The target is a bacterial chorismate mutase: MKAVRGATVSTGNTENEILDATKELLEKILEVNNIESTKIVSVIFTSTSDVTACFPGKAVREMGFTDISVIDTLAPYIKDDIPLCIRLLLYVNTDTKLNHLYLREAKKLRPDR

The starting binder is a nanobody, numbered sequentially along its chain: EVQLVESGGGLVQAGGSLGLSCSASGLTDSSYSMGWYRQAPGKQREFVARIWRDGDLFYADTVKGRFTISRDNAKNTVYLQMNSLKPEDTAVYYCSSFDPKGQFYWGQGTLVTVSS

All structures and changes in binding described here are computed predictions, not measurements.

The first candidate replaces F with W at position 58 and F with Y at position 104: a far worse binder, by prediction. In the starting design, F58 in the binder's CDR2 loop rests against target V32 and L101, while F104 in CDR3 lies on target E31 and N34. With both rings enlarged, the model finds no reliable placement for the nanobody, and the effects of the two replacements cannot be separated. The starting design remains the running best.

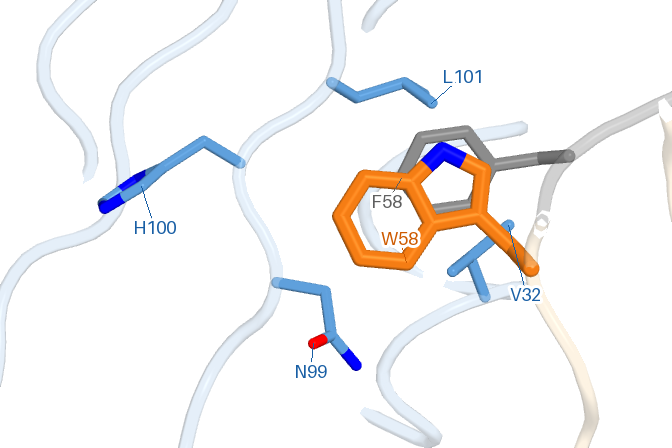
F to W at position 58 beside target V32 and L101, with the old side chain in gray, the new in orange and target residues in blue. Only one of the repeated predictions is pictured each time, with dashes for its possible hydrogen bonds; some don't hold up in repeat predictions, and the text doesn't count them.

F to R at position 58 is evaluated together with F to L at position 98, and the predicted effect on binding is strongly unfavorable. The original rings cover target V32 and L101, and target E31, respectively; the new complex is too uncertain to read. A charge beside valine and leucine is plausibly costly, though the loss of the ring at 98 may also matter.

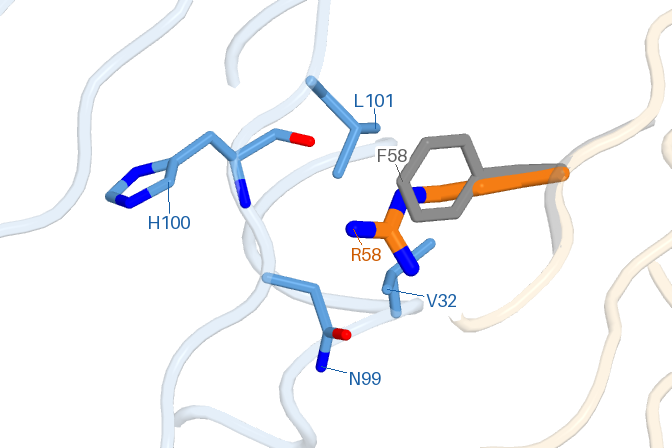
F to R at position 58, overlaid on the earlier pose near target V32, N99 and L101.

Given F to W at position 104, the model expects essentially unaltered binding. The indole lies against target E31 and N34 just as the phenyl ring does. There appears to be room for a larger side chain, but it finds no additional partner, and the running best keeps F104.

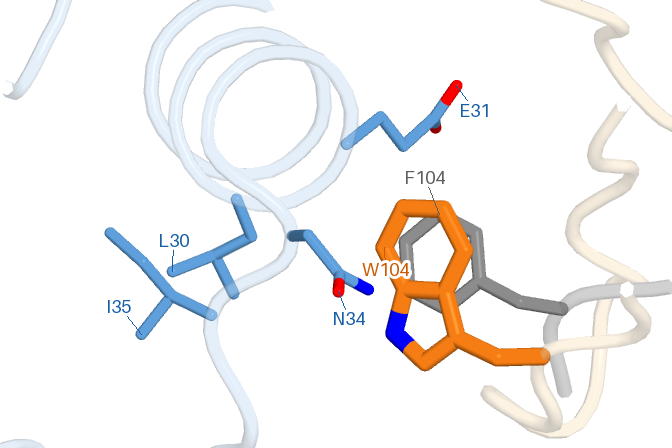
F to W at position 104, with target L30, E31, N34 and I35.

Together, S to A at position 33 and D to Y at position 56 push predicted binding sharply downward. Binder S33, in CDR1, hydrogen-bonds to target E31, and binder D56 forms a salt bridge with target K28 while lying near the like charge of target E24. Alanine lacks the hydroxyl and tyrosine lacks the charge. Either loss could be responsible, but no dependable structure emerges to show which.

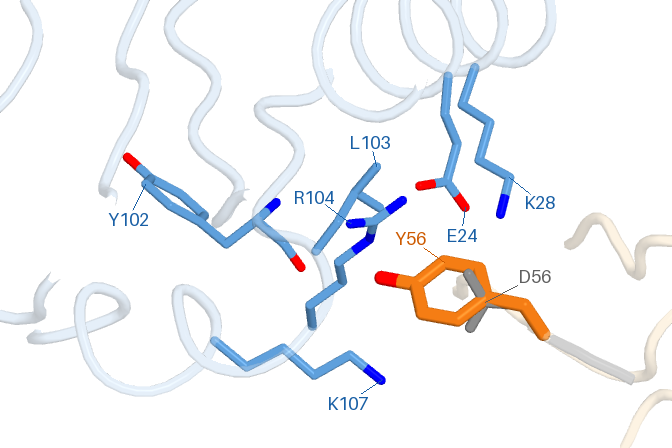
D to Y at position 56, superimposed on the earlier pose near target E24 and K28.

The next candidate combines D to N at position 56 with F to Y at position 104: a worse binder in the model. Y104 keeps the contacts with target E31 and N34 and adds hydrogen bonds to the backbone of target L30 and I35. The neutral N56, however, only grazes target E24 and K28. A reasonable inference is that the lost salt bridge outweighs both the new bonds and the relief from repulsion.

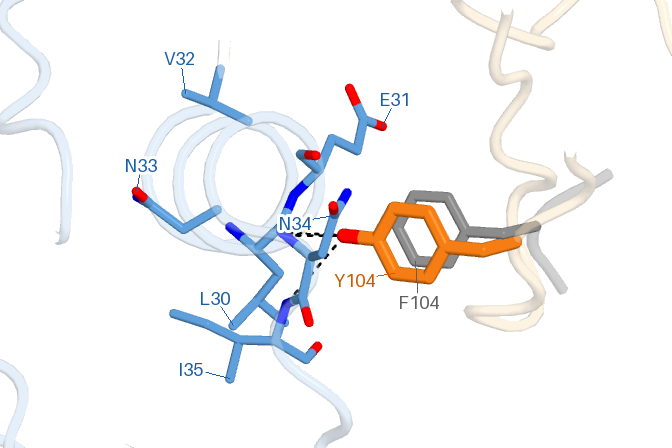
F to Y at position 104, with target L30, E31, N34 and I35.

For W to D at position 52 with F to K at position 58, the computed verdict is strongly unfavorable. Binder W52 spreads over target K28, E31 and V32 and hydrogen-bonds to E31, while binder F58 covers V32 and L101. Both aromatic faces give way to charged groups, and no trustworthy binding mode results. Probably this partly nonpolar surface cannot repay the cost of stripping water from them.

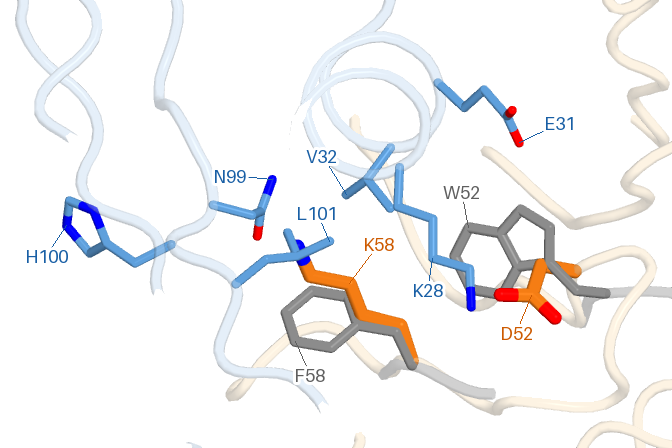
W to D at position 52 and F to K at position 58, overlaid on the earlier pose by target K28, E31, V32 and L101.

With F to I at position 58 and F to S at position 104, binding is expected to improve. I58 keeps the contact with target L101 but gives up V32. S104 trades the ring's packing against target E31 and N34 for a hydrogen bond to N34. Neither position seems to require an aromatic residue, although the gain belongs to the pair. Both replacements are carried forward in the new running best.

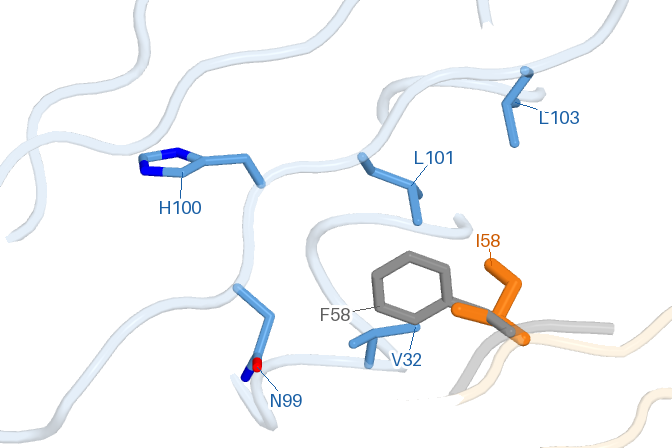
F to I at position 58, with target V32, L101 and L103.

On this background, W to F at position 52 moves predicted binding upward. The smaller ring still covers target K28, E31 and V32, but cannot donate the indole's hydrogen bond to E31. Its neighbors gain salt bridges, binder R53 with target E31 and binder D54 with target K28, although D54 also sits near the acidic target E24. The compact ring may let CDR2 settle where these charges can pair. This candidate becomes the running best.

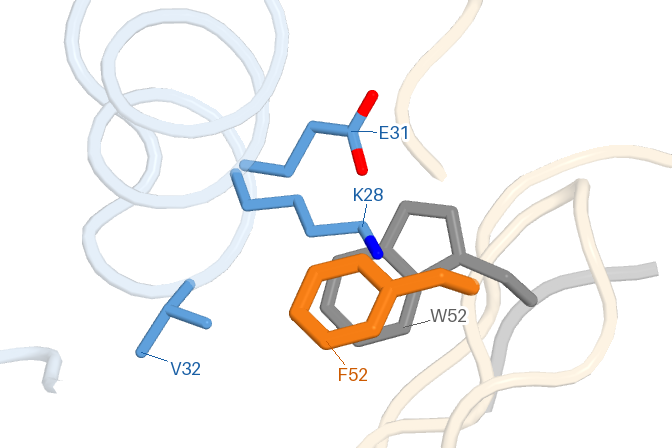
W to F at position 52, with target K28, E31 and V32.

F to V at position 52, with G to D at position 102, gives a far worse predicted binder. V52 reaches target K28 and E31 but not V32, and binder residue 102 only skims target E36 in either form. Hydrogen bonds from binder S33 to target E31 and from binder Y37 to target N34 disappear. New contacts, including a salt bridge from binder E46 to target K97, do not compensate. The short valine may unsettle the interface, though the added acid could contribute.

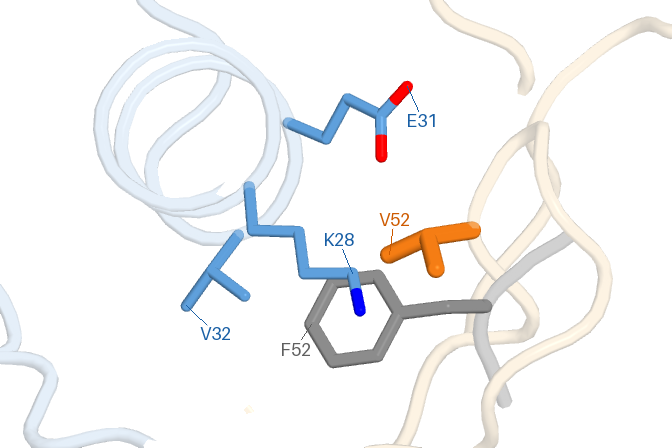
F to V at position 52, with target K28, E31 and V32.

D to W at position 54 is evaluated alone, and the prediction is strongly unfavorable. The replacement removes a negative charge near target E24, but also the group that pairs with target K28. The model can no longer place the binder with any certainty, so it remains open whether lost charge or added bulk does the harm.

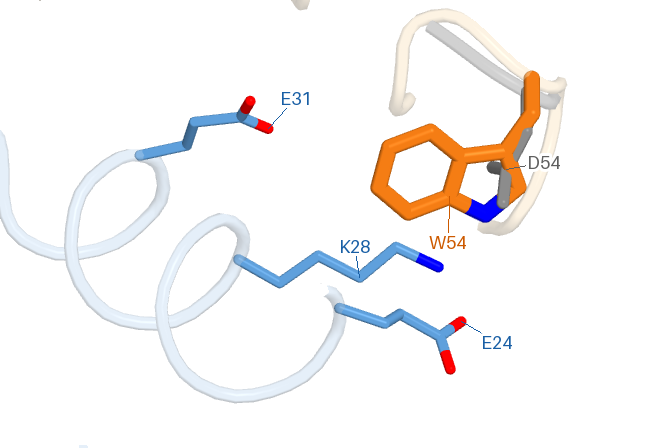
D to W at position 54, superimposed on the earlier pose near target E24, K28 and E31.

Given F to Q at position 52 and D to E at position 54, the model expects greatly diminished binding. A flexible amide replaces the ring over target K28, E31 and V32, and the acid paired with K28 grows by a methylene. There is no credible complex to inspect, but preserving the charge at 54 is evidently not enough in this combination.

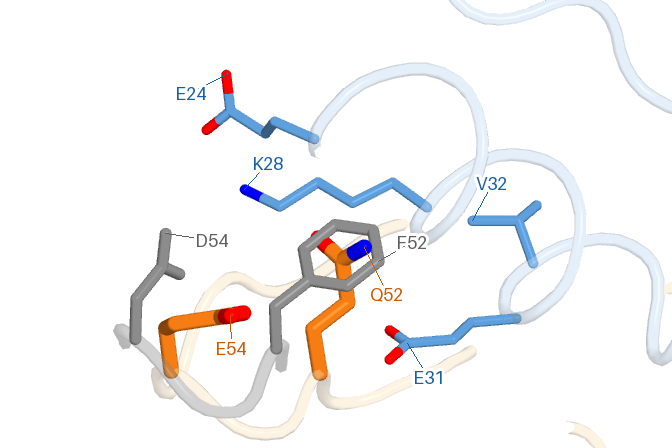
F to Q at position 52 and D to E at position 54, with target E24, K28, E31 and V32.

R to K at position 53 leaves predicted binding basically where it is. Arginine forms a salt bridge with target E31, whereas lysine finds no lasting partner, and a hydrogen bond from binder S96 to target N34 also goes. These losses do not explain a neutral result, unless both interactions are worth little. The running best keeps R53.

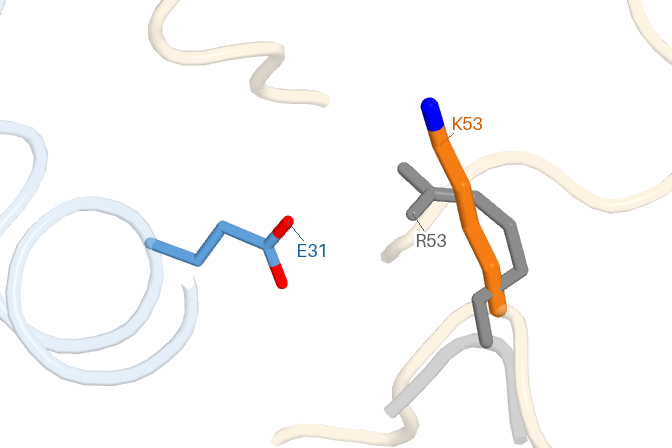
R to K at position 53, with target E31.

Another candidate joins R to M at position 50, L to I at position 57, F to Y at position 98 and Q to R at position 103: a better binder, by prediction. M50 preserves the packing against target E31 and V32 but loses arginine's hydrogen bond to the E31 backbone. Where F98 simply lies against target L30, E31 and N34, Y98 stays on E31 and hydrogen-bonds to its backbone and to N34. Binder S96 and S104 lose their bonds to N34, and positions 57 and 103 have no persistent target contact before or after. Tyrosine may be taking over polar duties from other residues, but no replacement is isolated. All four pass into the running best.

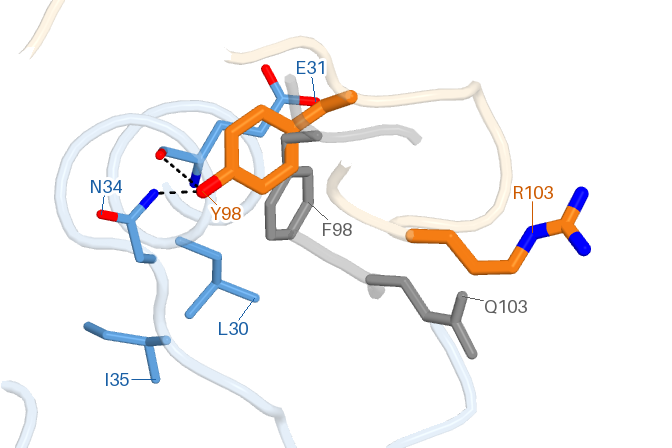
F to Y at position 98 and Q to R at position 103, with target L30, E31, N34 and I35.

When S to I at position 33 is evaluated, the computed call is strongly unfavorable. Serine hydrogen-bonds to target E31, while isoleucine merely presses against it. Crowding a carboxylate with hydrocarbon while removing its donor is a likely source of the penalty.

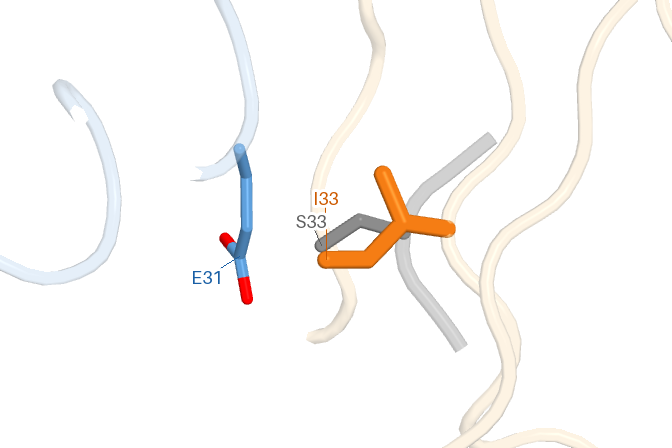
S to I at position 33, with target E31.

With F to L at position 52, binding is expected to weaken. In the running best, F52 lies on target K28 and V32; leucine touches these and E31 too. Yet binder S33 and Y37 lose their hydrogen bonds to E31, and binder M50 leaves V32, while framework residues R45 and E46 pick up target K97. The aromatic ring may matter for how it positions its surroundings, and it is retained.

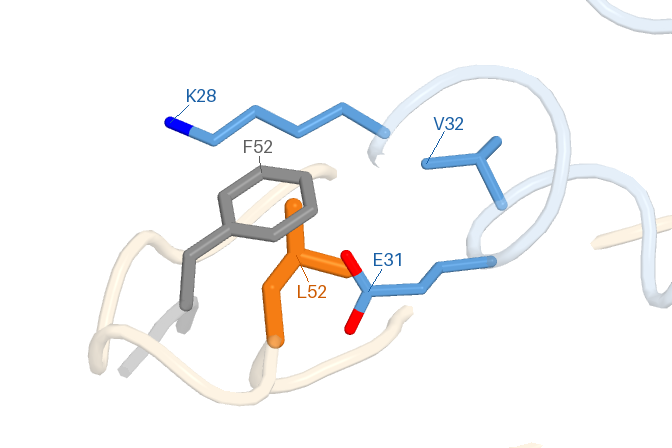
F to L at position 52, with target K28, E31 and V32.

G to R at position 102 has basically no effect on modelled binding. Glycine makes no regular contact, whereas arginine forms a salt bridge with target E27, hydrogen-bonds to the backbone of target M63 and leans on target F65. Binder S96 and Y98 also gain contacts, but binder Y37 and R53 lose their bonds to target E31. The gains and losses seem to cancel, and the replacement is not kept.

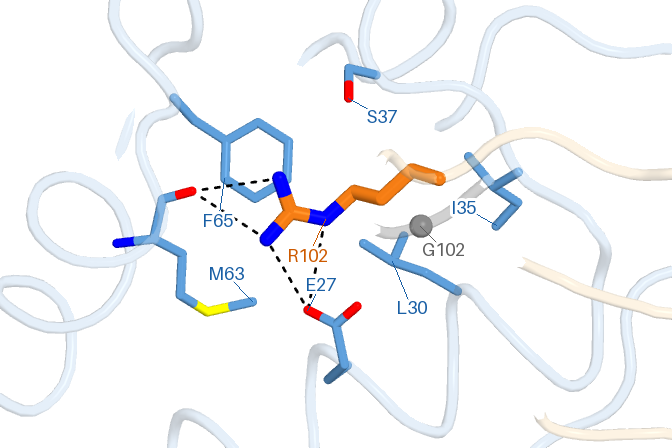
G to R at position 102, with target E27, M63 and F65.

The best design overall carries M50, F52, I57, I58, Y98, R103 and S104. It has a confidently modelled interface and is predicted to bind far better than the start: EVQLVESGGGLVQAGGSLGLSCSASGLTDSSYSMGWYRQAPGKQREFVAMIFRDGDIIYADTVKGRFTISRDNAKNTVYLQMNSLKPEDTAVYYCSSYDPKGRSYWGQGTLVTVSS

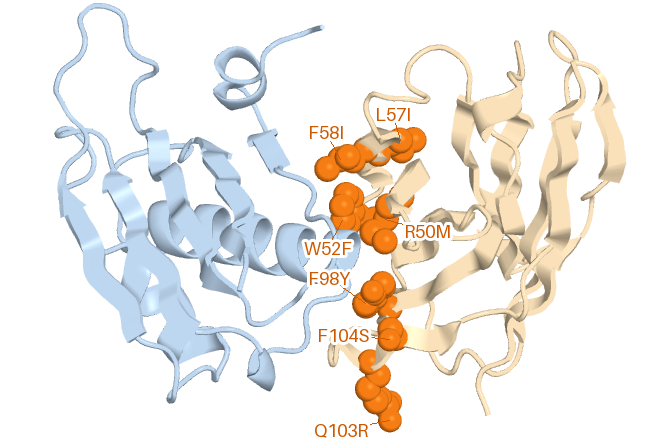
The whole final complex, with the target in pale blue, the binder in pale orange and side chains that differ from the start as orange spheres.

Against this target, the predictions favor a binder that covers the helical surface at K28, E31 and V32 while supplying hydrogen bonds to E31 and the nearby loop residue N34. On the binder, this means a small hydroxyl side chain at 33 and tyrosines at 37 and 98. Nonpolar cover comes from M50 and F47 over target V32, from I58 against target L101, and from a compact aromatic ring at 52, where phenylalanine is preferred to both tryptophan and leucine. The support for M50, I58 and Y98 comes only from combined replacements.

The predictions also favor keeping aspartates at binder positions 54 and 56 to pair with target K28, despite the nearby E24. Binder positions 53, 102 and 104 are more permissive, and extra contacts there need not improve predicted binding. The changes to avoid are a bulky hydrophobic residue at 33 or 54, loss of the ring at 52 and, on the evidence of paired replacements, a positive charge at 58 or a neutral residue at 56.